The starting design was a 115-residue nanobody directed at a secreted protein or lipoprotein from Streptomyces, possibly a single domain of it.

Target sequence: MTACGSSDNNHAGKASPSATASSSAASTASASADPDAAAKQDVITAYKHYWDEEVKAYSKASLDGTDLKKYAQGSALGLVQSDLLNMRTAGQVIEGKPRIDPKVTSLDLQKKVPSAQITDCVDVSSWKVLDAKTKSEVALPKTRRTKYVSIVTAEKWGKQWVMLEDKPENRAC

Starting nanobody: QVQLVESGGALVQPGGSLRLSCAASGFTSSPRGDRWYRQAPGKEREWVAGMLTHIGFVSYEDSVKGRFTISRDDARNTVYLQMNSLKPEDTAVYYCNVNESHDYWGQGTQVTVSS

The two are predicted to dock like this:
């Protein structure tokens, strides 16, 4: 009766309580040292997905088949949509993945809608502009800015951090 | 609400230069994509230039590459089209365009390139 039922729950039973206690102690210690660490990581994770979906969209000059709207709304989404319209009109796509170095520079979990600010140094030097039909590379000015500071505002909507405003600044990093 | 007002169109000789301006008001966000179109008499409106503000890249229609430059002054919320080495074929009404949730157009400014 006692051990047999717990035996099938053995992974949750006798051995599990010891393992669970150890896991709980480590988790508690982590939480005490930096209570915001998990939230900052969640913000950074959502921001990386936002860029992953932008890269997909830019590669085809379209939001079709992307999850960008899960990670971006407001003017952050509008910025991308406007860029995609320009790319479609020019008959061009962008290939490549930027290098990013995001930092959560503001976090307010006490607001009615939790908010965060991300400061990033975005490096698009690896990006290539291609003619959408021929796939030939379009020459870019050698003097173009390839690294820039971006300030991004995000909010947590339900369980999901959503990028609301993405402000590329006219300054290098 | 949202308004776009073009200016700077004029009569100019071939080889001349003009700078068009598009003053924007009522937009809620910056950066945003900005575009110039033109319409010659009896022709359909055609795209001339667009700005990919998120990534700092600009694109131009082939016939204007190297001659025209699109730019933006965020402090004045104004978009420019610098037009150099103008040709008679550049004669048109030039329109600025901003697309966010809606497609917004200015009233146009006339550019005439003639001897």

Residues are numbered sequentially along each chain, not by an antibody scheme. All structures and binding outcomes here were computed, and none was measured.

The nanobody sat mainly on a target helix that includes Leu79 through Ala90. From CDR1, Gly33 and Arg35 hydrogen-bonded to the target's Ser82, while framework Trp47 rested on its Thr89 and Ala90. In CDR2, Leu52 lay against the target's Asp83, Asn86 and Met87, His54 reached in among its Trp51, Glu54 and Tyr58, and Ile55 and Phe57 met a hydrophobic patch around its Trp127, Val129 and Leu140. CDR3 contributed Asn99, beside the target's Leu85. Each mutant was built on, and compared with, the best design so far, called the template.

Our model suggested that G33Y+L52N hindered recognition of the target. No reliable pose emerged, so contacts could not explain the loss. The pair put a bulky ring beside the target's Ser82 and made the binder's Leu52 polar, and either could have been responsible.

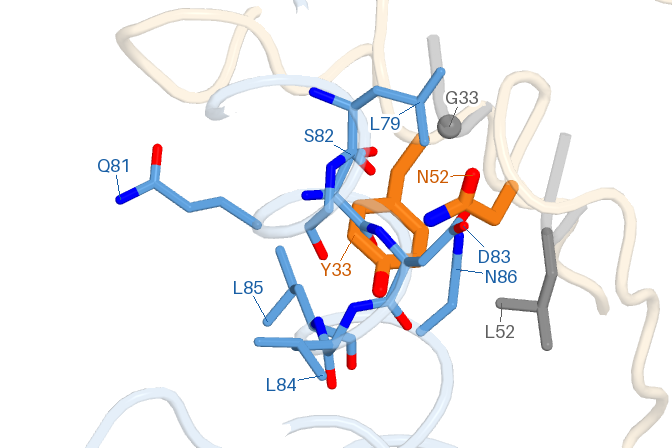
G33Y+L52N laid onto the template's pose near the target's Ser82, Asp83 and Asn86, with old side chains gray, new ones orange and target residues blue. Throughout, dashed lines are the polar contacts of just the one model drawn; only those that persist from model to model count as bonds in the text.

What G33N did, basically, was reduce predicted binding sharply. Again the complex could not be placed with confidence. The binder's Gly33 had bonded to the target's Ser82 through its backbone, and this template may have left little room for a side chain there.

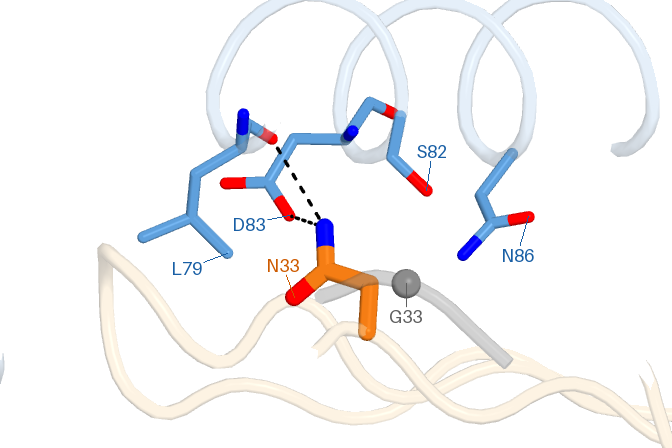
G33N beside the target's Leu79, Ser82, Asp83 and Asn86.

Judged against the template, the H54R mutant's predicted hold on the target was far firmer. Histidine had hydrogen-bonded to the target's Glu54. Arginine formed salt bridges with both Glu54 and Asp166, added a hydrogen bond to Tyr50 and kept the contacts with Trp51, Tyr58 and Leu79. A long, positive side chain appeared to suit this pocket of acids and aromatic rings. H54R was carried forward.

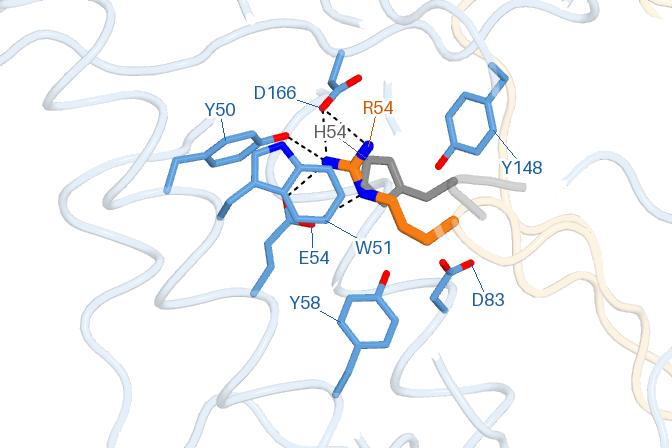
H54R among the target's Tyr50, Trp51, Glu54, Tyr58 and Asp166.

The bottom line on I55F+N99W was improved predicted binding. Ile55 had touched the target's Ile94 and Trp127, with a backbone bond to Arg144. Phenylalanine kept only Trp127 of these but reached Trp51, Tyr58, Val124 and Tyr148, while the binder's Arg54 shifted toward the target's Pro168. In CDR3, tryptophan extended the lone Leu85 contact along the target helix to Gly78, Gln81 and Ser82. Both rings plausibly buried more surface, though their contributions could not be separated. Both joined the template.

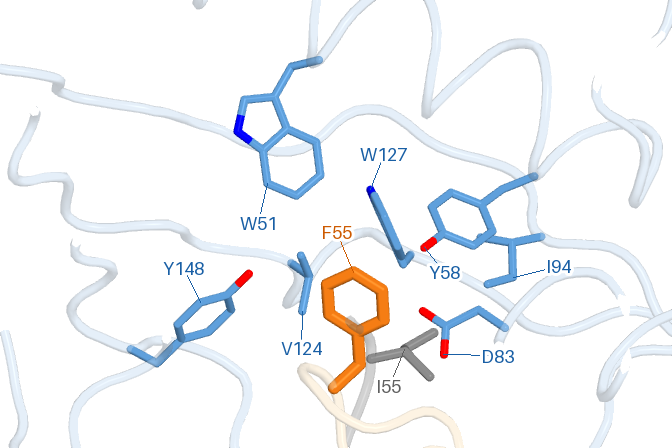
I55F among the target's Trp51, Tyr58, Val124, Trp127 and Tyr148.

Predicted binding after G33N, made on this newer template, remained comparable. Gly33 no longer had a steady partner, and asparagine hydrogen-bonded to the target's Ser82 and Asp83, while the binder's Met51 lost its backbone bond to Asn86. The edit was not kept, but its earlier cost evidently depended on the surrounding residues.

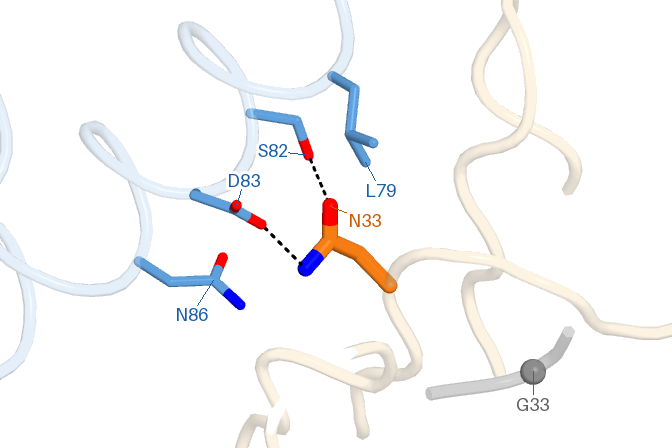
G33N near the target's Ser82 and Asp83, with the old binder laid onto the new pose.

For G50D+R54V, the predicted verdict was strongly unfavorable. There was no trustworthy pose to inspect. Valine could not supply Arg54's salt bridges to the target's Glu54 and Asp166, a likely cost, but aspartate also added bulk and charge where Gly50 had only grazed the target's Asn86.

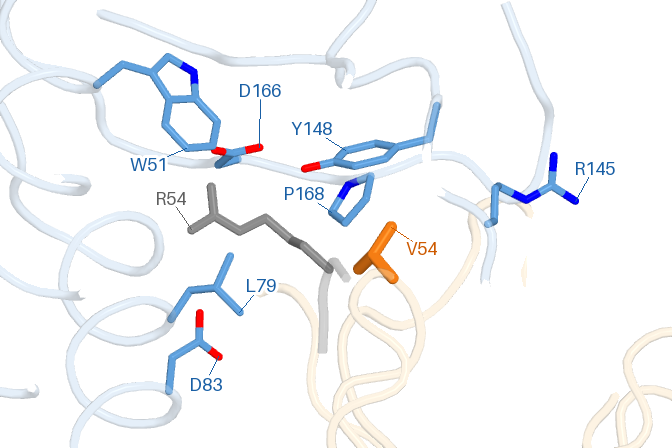
R54V near the target's Trp51, Leu79, Tyr148 and Asp166.

Our model suggested that T53M greatly hindered recognition. Threonine had only brushed the target's Asp83, whereas methionine made a backbone bond to it and leaned on Leu79. These added contacts did not explain the loss, although a long side chain may have fitted poorly so close to the helix.

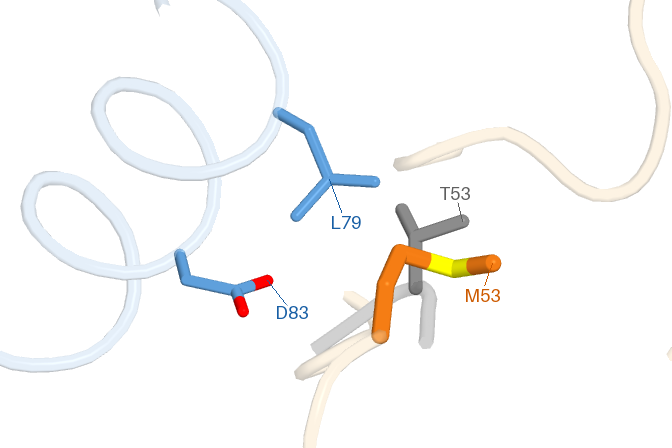
T53M beside the target's Leu79 and Asp83.

In essence, F57Y cut predicted binding steeply. Phenylalanine had nestled among the target's Ile94, Trp127, Val129, Leu140 and Arg144, but tyrosine retained only Leu140. The added hydroxyl probably could not be accommodated in this largely hydrophobic site and displaced the ring.

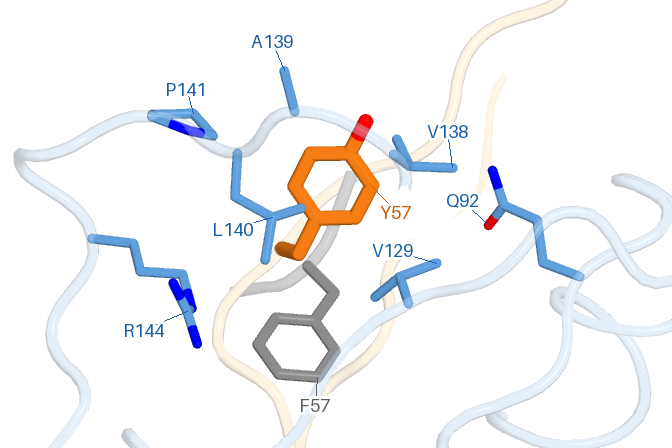
F57Y near the target's Val129, Leu140, Pro141 and Arg144.

Against the template, the R35T mutant's modelled grip was looser. Arginine had lain against the target's Asn86, and threonine hydrogen-bonded to that residue instead. The new bond apparently did not make up for the lost length or positive charge.

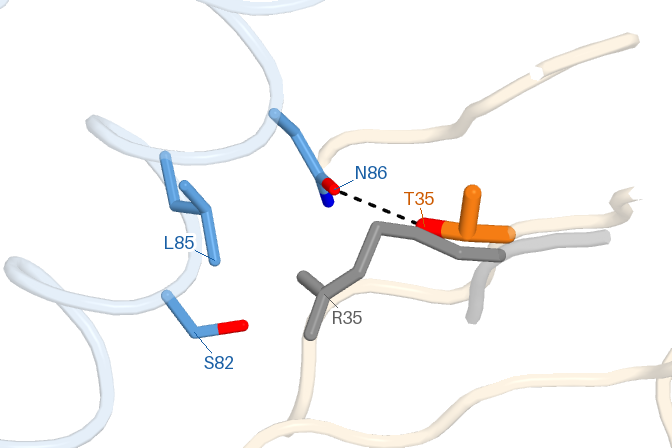
R35T beside the target's Ser82, Leu85 and Asn86.

The upshot of G50P+F57L was much poorer predicted binding. The model settled on no dependable pose. Leucine removed the aromatic ring from the target's patch around Trp127, and proline may have distorted the binder's backbone at the start of CDR2. Neither edit could be blamed alone.

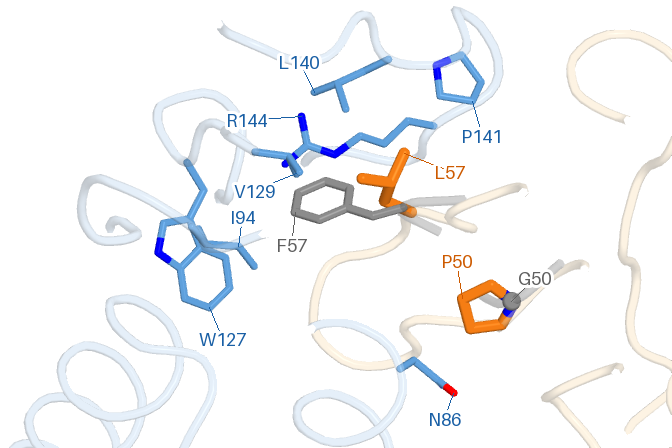
G50P+F57L near the target's Asn86, Ile94, Trp127, Val129 and Leu140.

Predicted binding after F57E deteriorated severely. Glutamate formed a salt bridge with the target's Arg144 and still touched Trp127, but gave up Ile94, Val129 and Leu140. A charge pair at the edge seemed a poor trade for filling the hydrophobic site.

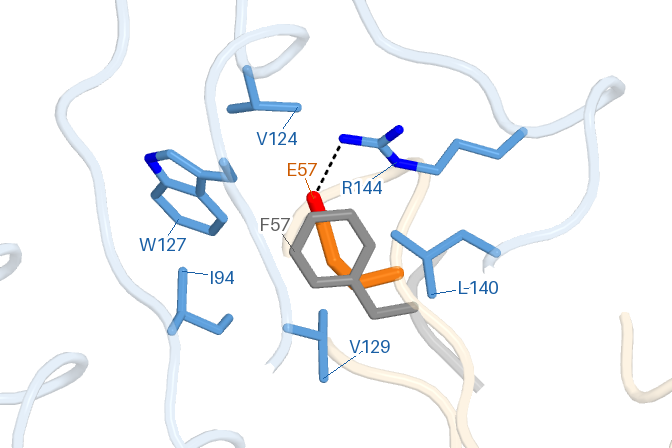
F57E near the target's Ile94, Trp127, Val129, Leu140 and Arg144.

Looking at L52K, the computed verdict was heavily unfavorable. Lysine stayed against the target's Asp83 and Met87 but lost Asn86, and the binder's Phe57 came away from Trp127. No salt bridge formed with Asp83, so the new charge may have been partly buried without compensation.

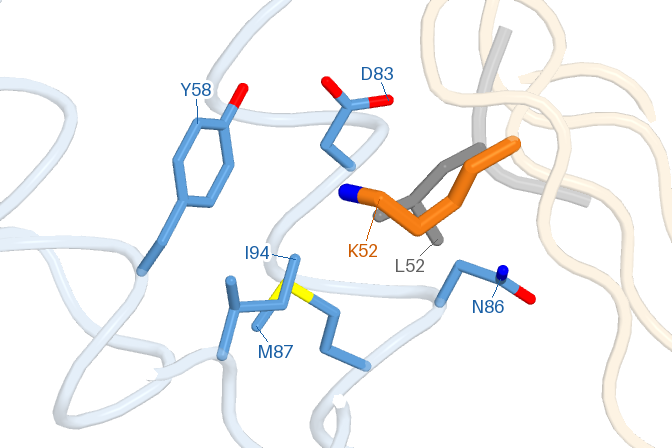
L52K beside the target's Asp83, Asn86 and Met87.

Our model suggested that G56E enhanced recognition. Glycine had made no steady contact, whereas glutamate hydrogen-bonded to the backbone of the target's Arg145. The binder's Thr53 also gained a hydrogen bond to Asp83, and its Arg35 one to the Ser82 backbone. An acid plausibly suited a loop carrying Arg144 and Arg145, although this model showed no salt bridge to either. G56E entered the template.

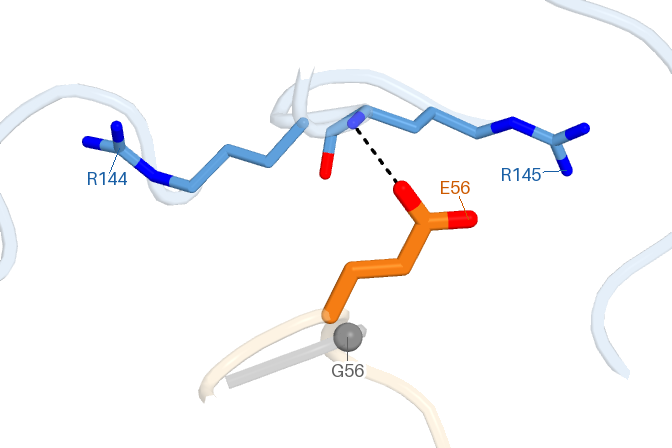
G56E beside the target's Arg144 and Arg145.

What R54K did was greatly reduce predicted binding. Lysine kept the salt bridges to the target's Glu54 and Asp166, but lost the hydrogen bond to Tyr58 and the contacts with Leu79 and Pro168. Next door, the binder's Phe55 pulled away from the target's Trp51, Tyr58 and Tyr148. Charge alone was apparently not enough, and arginine's flat, branched tip may have helped seat the loop.

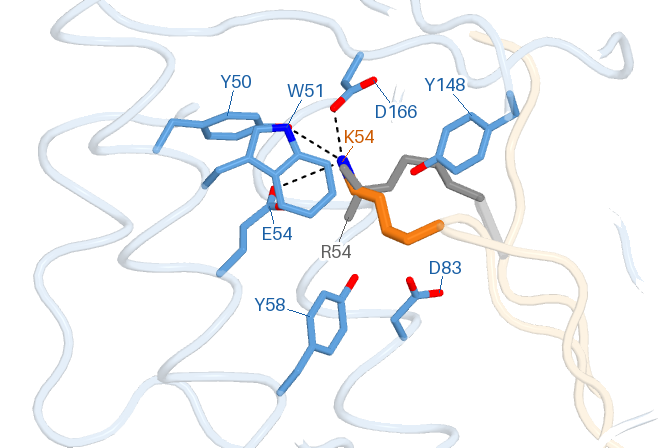
R54K among the target's Tyr50, Trp51, Glu54, Tyr58 and Asp166.

Compared with the template, the R54Y mutant's predicted hold was far looser. Tyrosine touched the target's Trp51, Leu79 and Pro168 and hydrogen-bonded to Asp166, but could form no salt bridges. Taken with lysine, this suggested that the pocket needed both arginine's charge and its shape.

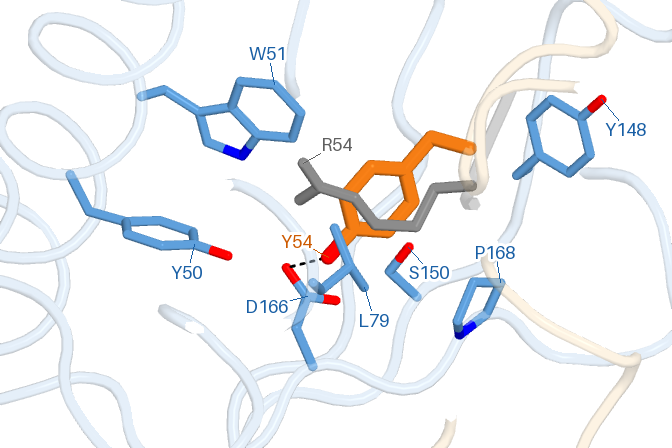
R54Y among the target's Trp51, Leu79, Tyr148, Asp166 and Pro168.

The bottom line on L52I+H102R was essentially unchanged predicted binding. Isoleucine preserved leucine's contacts with the target's Asp83, Asn86 and Met87, consistent with a preference for a medium-sized hydrophobic residue. The binder's position 102 had no steady partner before or after. Neither edit was kept.

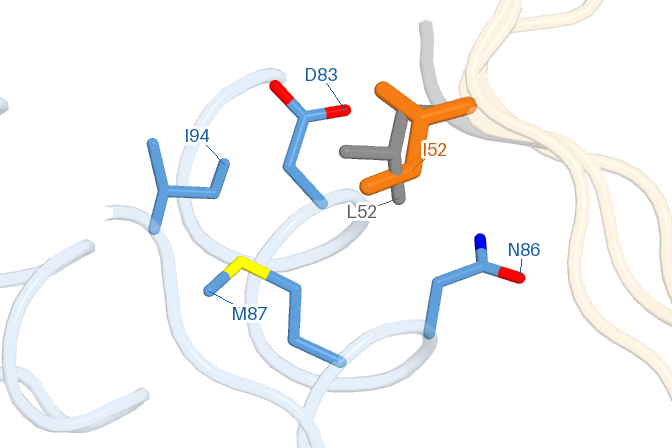
L52I beside the target's Asp83, Asn86, Met87 and Ile94.

Modelled binding after F55W remained comparable. Tryptophan kept the target's Trp51, Tyr58, Trp127 and Tyr148 but lost Val124, and the binder's Glu56 lost its bond to Arg145. The site seemed to accept a larger ring without rewarding it, so phenylalanine stayed.

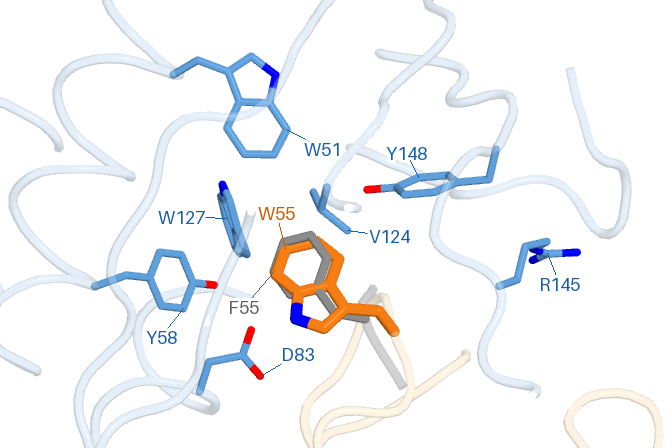
F55W among the target's Trp51, Tyr58, Val124, Trp127 and Tyr148.

For R35K, the predicted verdict was neutral. Lysine still lay against the target's Asn86, though it lost Leu85 and the bond to the Ser82 backbone. Since threonine had fared worse on an earlier template, length or positive charge probably mattered more than that bond. Arginine was retained.

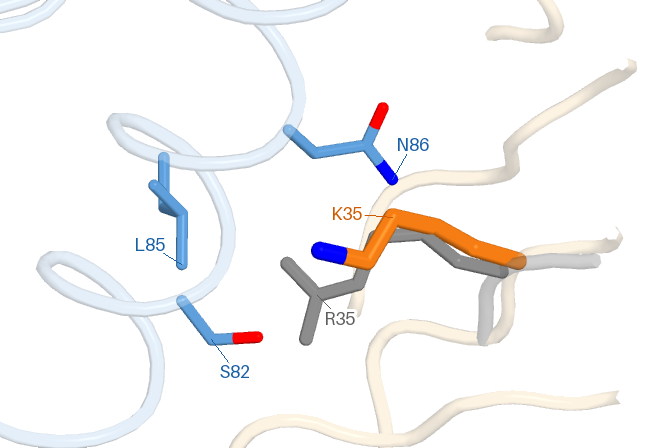
R35K beside the target's Ser82, Leu85 and Asn86.

The best design overall carried H54R+I55F+G56E+N99W. It had a confidently modelled interface and was predicted to bind far better than the starting nanobody.

Final sequence: QVQLVESGGALVQPGGSLRLSCAASGFTSSPRGDRWYRQAPGKEREWVAGMLTRFEFVSYEDSVKGRFTISRDDARNTVYLQMNSLKPEDTAVYYCNVWESHDYWGQGTQVTVSS

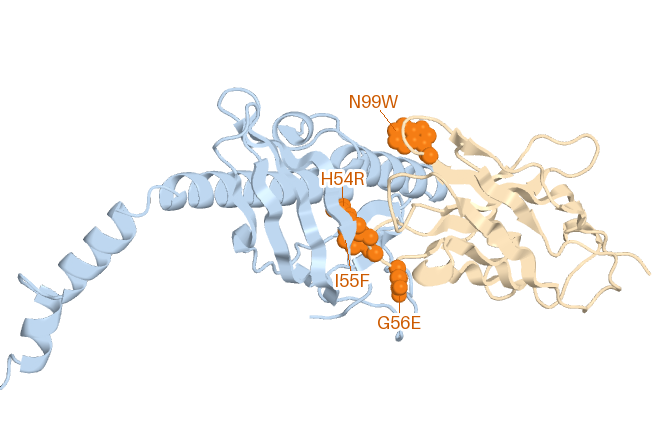
The whole final complex, with the target pale blue, the binder pale orange and the side chains that differ from the start as orange spheres.

For this target, the predictions favored an interface carried by CDR2. They preferred arginine at binder position 54, pairing with the target's Glu54 and Asp166, and phenylalanine at 57, filling the patch formed by its Ile94, Trp127, Val129 and Leu140. Between these, they favored phenylalanine or tryptophan at 55 against the target's aromatic cluster, and glutamate at 56 beside its Arg145. Along the target helix, they favored leucine or isoleucine at binder position 52, threonine at 53 and arginine or lysine at 35. Tryptophan at 99 belonged to the best design but was only tested together with I55F.

The predictions argued against lysine or tyrosine at 54, a hydroxyl or an acid at 57, lysine at 52, methionine at 53 and threonine at 35. Glycine remained the cautious choice at 33, where tolerance depended on the template, and at 50, which was changed only in pairs that fared badly. Throughout, a new hydrogen bond or salt bridge was no guarantee of better predicted binding, especially when it came at the expense of hydrophobic fit.